Researcher: The target is a YARHG domain-containing protein from Pseudomonadota: MKTTTNLLAGLLAAATLAVTTEASFAQGMCQQLWVERNSIYKANGYCFKTRRAIAYFGNAGCVYEYEGAVPLSRRERARIGQIRAMERDYGCR

The starting nanobody, numbered sequentially along its chain, is: QLQLVESGGGLVQAGGSMRLSCAASRNFGIVRMGWHRQAPGKQRELVAKISGGGIDYADSVKGRFTISRDNTKNTVYLQMNSLKVEDTAVYYCAAFNLYDNQLYWGQGTQVTVSS

Predicted complex (target, then binder):
């Protein structure tokens, strides 16, 4: 019983560590993608609407109340599109 | 605290030229600088922006305005040629700091183009 308990605890700890490590990596990638996408909007004066973006970036100095009015360049729109595709591929929410 | 100090501006006749300057109090983390303008009763609009990814102009100023940046002086310039009455506005310098993810504005400088 003691030996079986130790083996099961060891296997559960290893599985838990592997799962948390993979989840932490995926969450880190999703956060980096989300930050990059929204930093493009922030840099162009967008007034964020979501609680998460306002908490992270703030709305100090924003000038554009809706996304369609933000003066994004062609390159910036393309990069946002690439980031959104990667977010979908990683299963980001 | 990042501070932006604008200079230039004033009165100019249509067809004339003017150069605006904007100096940042520090260079660290500034990855984008630019100029916006706001005419009375209108929304603030992008004029030009410059970053490591390139230069972008509003369609209304392409071929007439030139943005440039001197990173050694933390300064952005806007050379405005062939000025039109429609260019009359308060011009604001903007800088984006990637380190704190904040957008900073200057106080604005009036540009008035008389016919």
């Amino acid at each position: 019983m003691k030996t079986t308990t130790n083996l099961l605890a060891g296997l559960l700890a290893a599985a838990t560590l592997a799962v948390t490590t993979e989840a932490s990596f995926a969450q880190g990638m999703c956060q980096q993608l989300w930050v990059e996408r929204n930093s493009i909007y922030k840099a162009n004066g967008y007034c964020f609407k979501t609680r998460r973006a306002i908490a992270y970036f703030g709305n100090a100095g924003c000038v554009y109340e809706y996304e369609g009015a933000v003066p994004l360049s062609r390159r910036e729109r393309a990069r946002i599109g690439q980031i959104r595709a990667m977010e979908r591929d990683y299963g980001c929410r | 605290q990042l501070q932006l100090v604008e200079s230039g501006g004033g009165l100019v006749q249509a067809g004339g030229s003017m150069r605006l300057s904007c100096a940042a109090s520090r260079n660290f983390g500034i990855v984008r600088m630019g100029w916006h303008r706001q005419a009375p009763g209108k929304q603030r609009e992008l004029v030009a922006k410059i970053s490591g990814g390139g230069i972008d102009y509003a369609d209304s100023v392409k071929g007439r305005f030139t943005i440039s940046r001197d990173n050694t002086k933390n300064t952005v310039y806007l050379q405005m040629n062939s000025l039109k009455v429609e260019d009359t506005a308060v011009y604001y310098c903007a800088a984006f700091n990637l380190y704190d993810n904040q957008l900073y504005w200057g106080q604005g400088t009036q540009v008035t183009v008389s016919s």

Modeller: All structures and binding outcomes here are computed predictions, not measurements.

Researcher: The first step is N101E. The binder's Asn101, in CDR3, rests against target Phe57. What happens?

Modeller: Predicted binding is far weaker, and no reliable pose emerges. A negative charge may be unwelcome beside that aromatic ring. The starting design remains the template, the best so far, on which the next step builds.

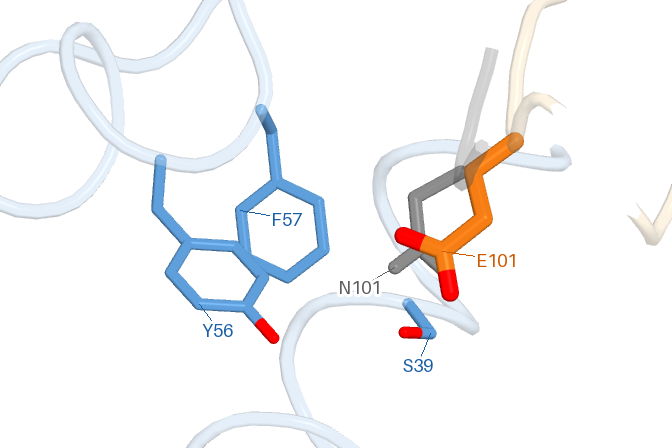
N101E near target Ser39, Tyr56 and Phe57, with the old side chain gray, the new one orange and target residues blue. Only one of the repeated predictions is pictured each time, with dashes for its possible hydrogen bonds; the text goes by what most predictions agree on, which may be fewer bonds.

Researcher: What about G54A/I55L in CDR2, where Gly54 and Ile55 both graze target Arg75?

Modeller: It ranks about the same, so the template stays. Ala54 still grazes Arg75, while Leu55 makes no lasting contact. Binder Gly53 loses its backbone hydrogen bond to Arg75, which suggests that bond matters little.

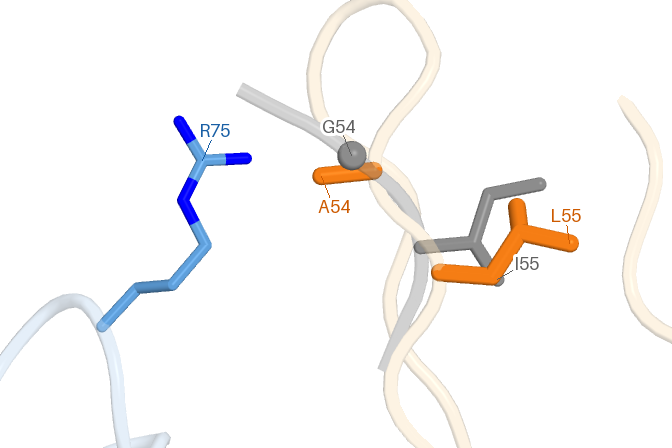
G54A/I55L beside target Arg75.

Researcher: In CDR1, Arg32 lies against target Ala43 and forms a salt bridge with target Glu76. How does R32I fare?

Modeller: It is predicted to strengthen binding and becomes the template. Ile32 only brushes Ala43, and the salt bridge is gone, so the contacts don't explain the gain. Perhaps confining a long, charged arginine here costs more than its bridge returns.

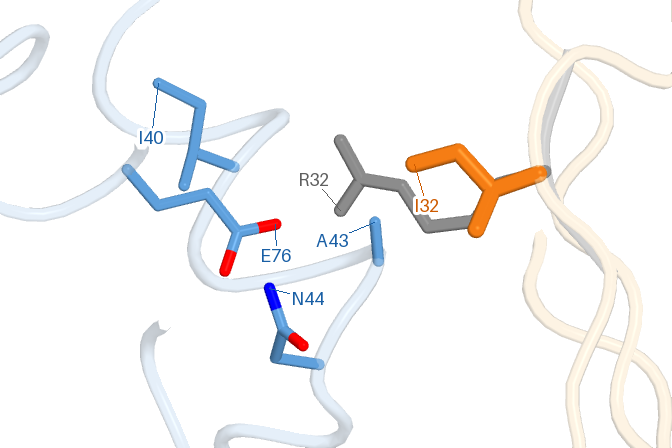
R32I with target Ile40, Ala43, Asn44 and Glu76.

Researcher: Next is K49R/N101W. Lys49, in CDR2, hydrogen-bonds to target Asn44 and pairs with target Glu76, while binder Asn101 touches target Phe57.

Modeller: That is a large predicted loss, with no dependable pose. Both side chains grow and might crowd the interface, but this step cannot separate their effects.

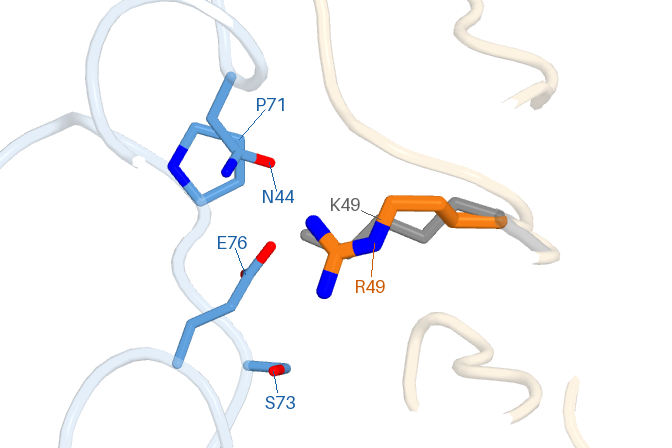
K49R, laid onto the template's pose, with target Asn44, Pro71, Ser73 and Glu76.

Researcher: And G52F? Gly52, in CDR2, has no consistent contact with the target.

Modeller: It ranks worse. Phe52 finds no steady partner either, so contacts offer no explanation. The loop may need glycine's small size or backbone freedom.

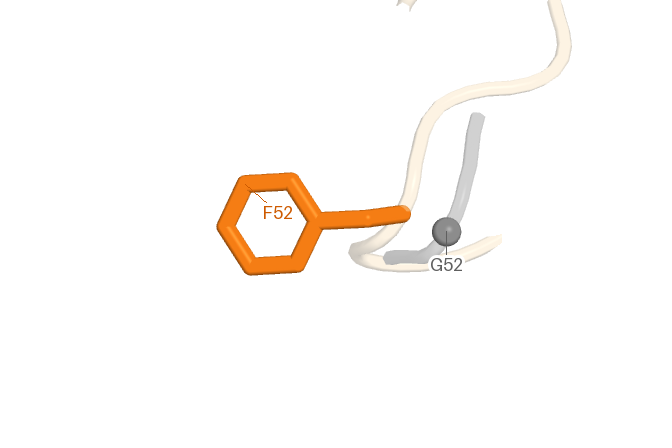
G52F, with no target residue close enough to draw.

Researcher: What does G54Q do, given that binder Gly54 only skims target Arg75?

Modeller: Predicted binding is essentially unchanged, and the substitution is not kept. Gln54 settles against Arg75, while the backbone bond from binder Gly53 to that arginine disappears. The two changes may offset each other, or both may be minor.

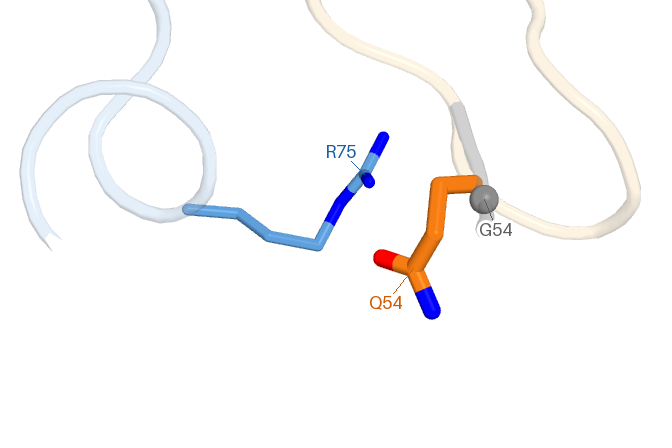
G54Q next to target Arg75.

Researcher: Gln102, in CDR3, hydrogen-bonds to the backbone of target Phe57. What follows from Q102P?

Modeller: The variant is a far poorer predicted binder and cannot be placed with confidence. Proline has no hydrogen-bond donor and restricts the loop's backbone, and either could account for the loss.

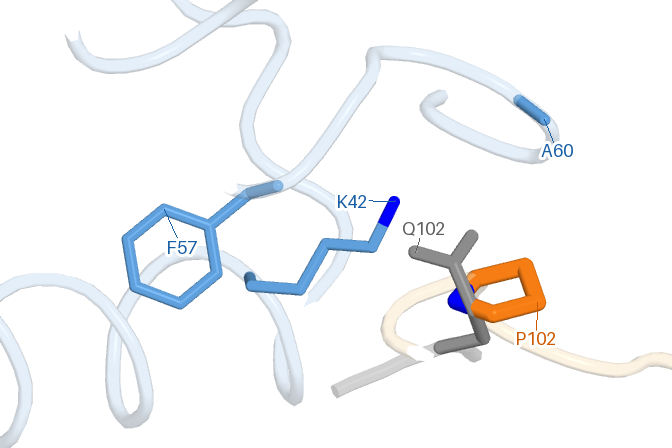
Q102P with target Lys42, Phe57 and Ala60.

Researcher: How about K49D, at the binder lysine that bonds with target Asn44 and Glu76?

Modeller: It is predicted to weaken binding greatly, leaving the pose uncertain. The likely cause is that a short, negative side chain cannot replace lysine's reach and would repel Glu76.

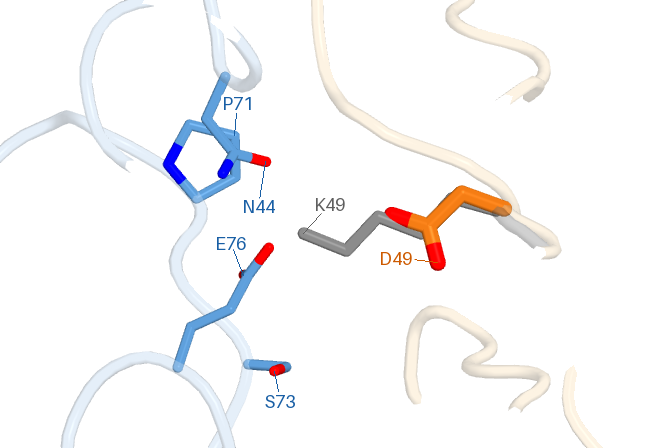
K49D, overlaid on the template's pose, with target Asn44, Pro71, Ser73 and Glu76.

Researcher: In the template, CDR2's Asp56 sits against target Ser73. What about D56G?

Modeller: It ranks far worse, with no trustworthy pose. Glycine removes the side chain and may loosen the loop. It also removes a negative charge near target Arg75, Asp56's salt-bridge partner in the starting design, which could contribute.

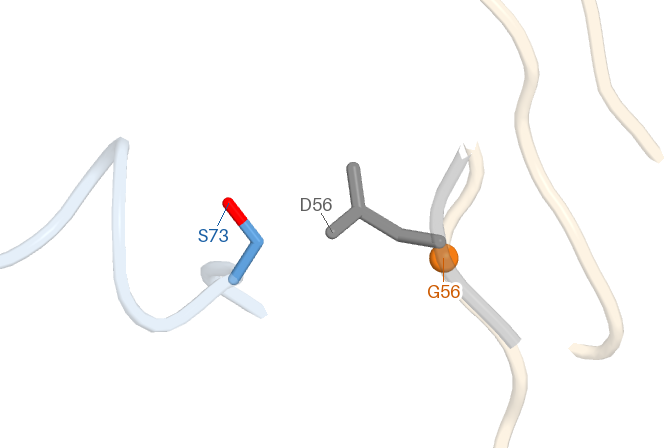
D56G beside target Ser73.

Researcher: Leu103, in CDR3, leans on target Ala43. How does L103W compare?

Modeller: Predicted binding is much weaker, and the complex has no clear arrangement. Tryptophan's broad, rigid rings may not fit where leucine does.

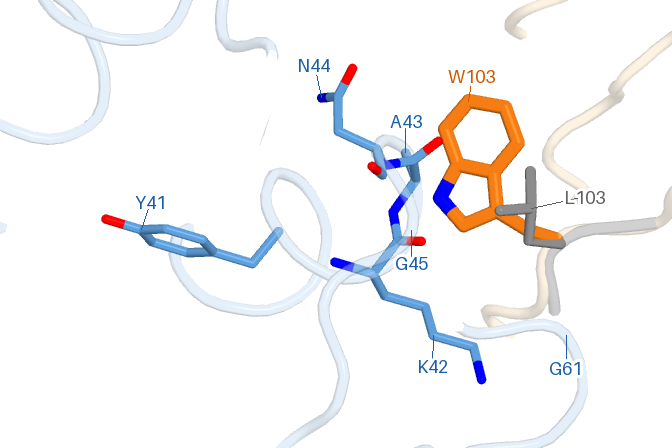
L103W, placed on the template's pose, with target Tyr41, Lys42, Ala43, Asn44, Gly45 and Gly61.

Researcher: Now take G53Q/N101E. Binder Gly53 has a backbone hydrogen bond to target Arg75, and binder Asn101 meets target Phe57.

Modeller: The pair is a predicted loss, although Gln53 and Glu101 preserve those contacts. Elsewhere, binder His36 gains packing and a hydrogen bond with target Tyr64, while binder Gln43 loses touch with it. Glutamate is the likelier cause, given its earlier result, but that came on a different template, so the effects are not isolated.

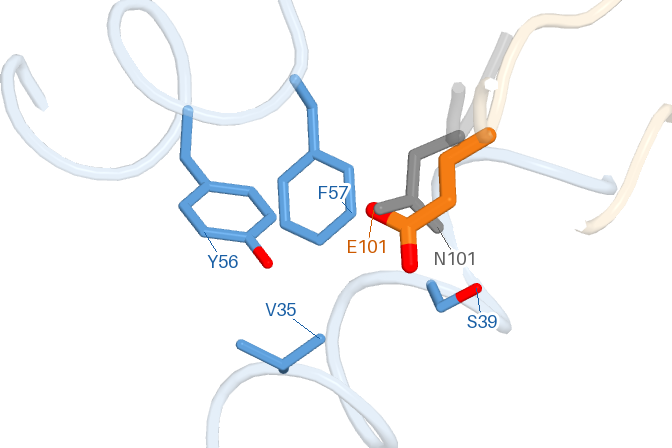
N101E with target Val35, Ser39, Tyr56 and Phe57.

Researcher: What does L103Y do at the binder leucine that contacts target Ala43?

Modeller: It ranks far worse, and no convincing pose is found. With tyrosine and tryptophan both disfavored, the space beside Ala43 seems unsuited to large aromatic side chains.

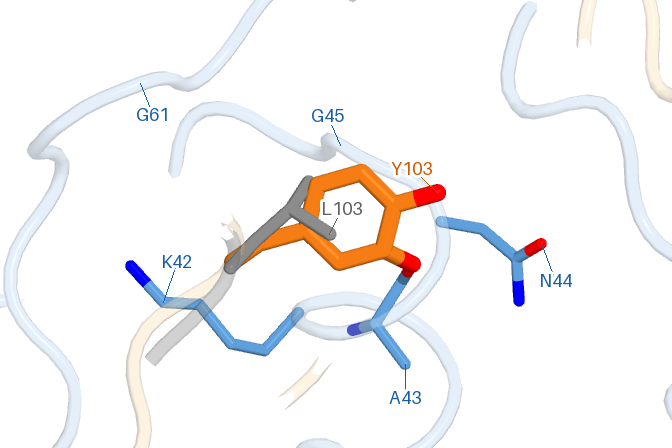
L103Y among target Lys42, Ala43, Asn44, Gly45 and Gly61.

Researcher: And N101W alone, replacing the binder asparagine beside target Phe57?

Modeller: It is a poorer predicted binder. Trp101 spreads across target Val35, Ser39, Tyr56 and Phe57 and adds a backbone hydrogen bond to target Lys42, yet the wider contact doesn't help, perhaps because its bulk strains the loop. K49R/N101W fares worse still on this same template, suggesting that arginine at binder position 49 adds its own penalty.

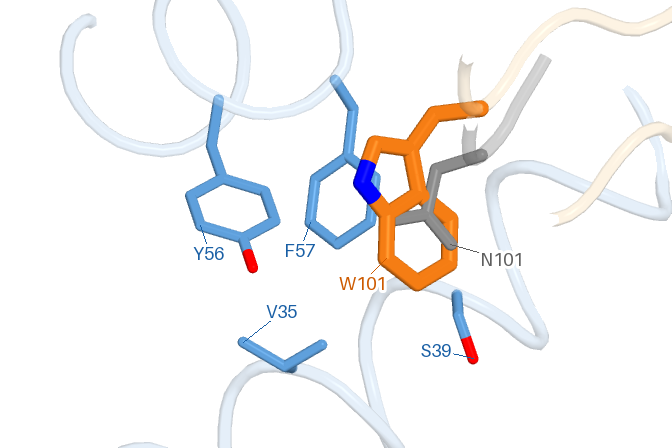
N101W with target Val35, Ser39, Tyr56 and Phe57.

Researcher: G53L changes the CDR2 glycine whose backbone bonds to target Arg75. What is the result?

Modeller: There is no clear predicted gain or loss, so the template keeps glycine. Leu53 lacks the hydrogen bond and only lightly touches target Arg75 and Glu76. Again, that bond looks dispensable.

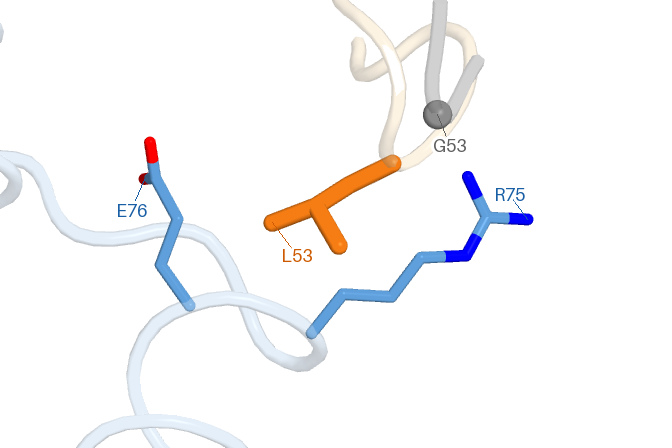
G53L near target Arg75 and Glu76.

Researcher: What about N101D, where binder Asn101 rests on target Phe57?

Modeller: Predicted binding is far weaker, with no reliable pose to inspect. Aspartate is nearly the same size and shape as asparagine, which points to charge as the problem. As with glutamate, stripping water from a carboxylate beside an aromatic surface is probably costly.

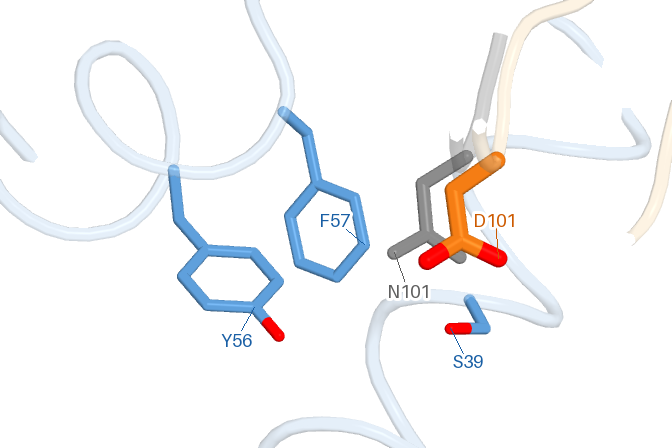
N101D with target Ser39, Tyr56 and Phe57.

Researcher: And N101L, at that same contact with target Phe57?

Modeller: It ranks better and joins R32I in the template. Leu101 lies against both Tyr56 and Phe57 of the target. This aromatic patch appears to suit a moderately sized hydrophobic side chain, which covers it without the charge of the acids or the bulk of tryptophan.

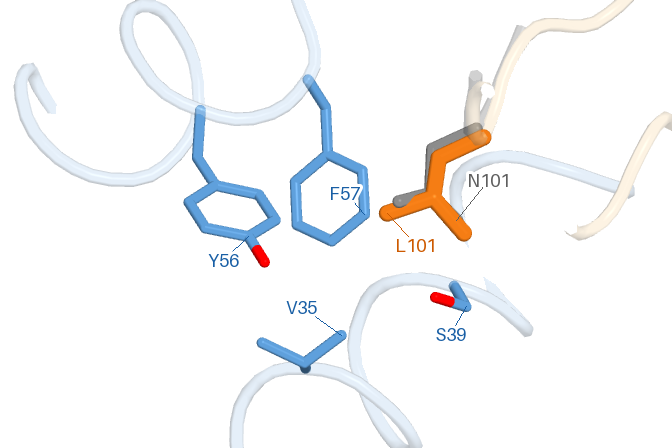
N101L with target Val35, Ser39, Tyr56 and Phe57.

Researcher: How does I32Q/G54E fare? Binder Ile32 brushes target Ala43, and binder Gly54 grazes target Arg75.

Modeller: It is a predicted gain, and both substitutions are kept. Gln32 lightly touches target Ala43, Asn44 and Glu76. Glu54 rests against Arg75, and binder Gly53 loses its backbone bond there. Glutamine may suit its partly polar surroundings, and glutamate may complement the arginine's charge, though no salt bridge is modelled. Neither substitution appears alone, so neither can take the credit.

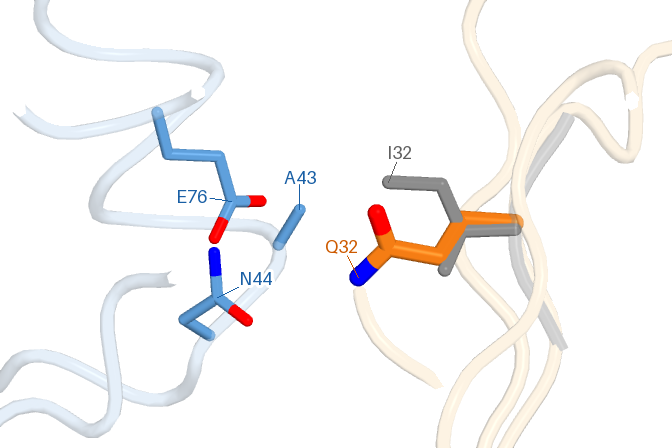
I32Q with target Ala43, Asn44 and Glu76.

Researcher: Which design is best overall?

Modeller: The one carrying R32Q/G54E/N101L relative to the start. It is a far better predicted binder than the starting design, with a confidently modelled interface: QLQLVESGGGLVQAGGSMRLSCAASRNFGIVQMGWHRQAPGKQRELVAKISGGEIDYADSVKGRFTISRDNTKNTVYLQMNSLKVEDTAVYYCAAFNLYDLQLYWGQGTQVTVSS

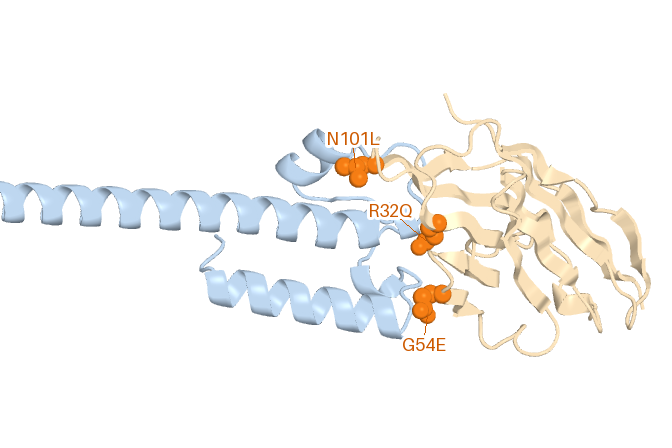
The final complex, with the target pale blue, the binder pale orange and the side chains changed by R32Q/G54E/N101L as orange spheres.

Researcher: So what does this target want from a binder?

Modeller: In CDR3, the predictions favor a medium-sized hydrophobic residue, Leu101, against target Tyr56 and Phe57. They also favor keeping binder Gln102, which hydrogen-bonds to the backbone of Phe57, and leucine at binder position 103.

CDR2 faces more polar surroundings. There they favor the long, positive Lys49, which pairs with target Glu76 and hydrogen-bonds to target Asn44 and the backbone of target Pro71, along with binder Asp56 against target Ser73. Binder Glu54, on target Arg75, and the neutral Gln32 in CDR1 are favored as a pair.

The remaining contacts come from positions that are never varied, so their preferences are unknown. Binder Phe96 covers target Lys42 and Ala43. In the framework, Arg44 meets target Val63 and Tyr64, Leu46 meets target Pro71, and Trp105 meets target Gly61 and Val63.

On the binder, the predictions argue against acids or tryptophan at 101, proline at 102, large aromatics at 103, phenylalanine at 52, glycine at 56, and aspartate or probably arginine at 49.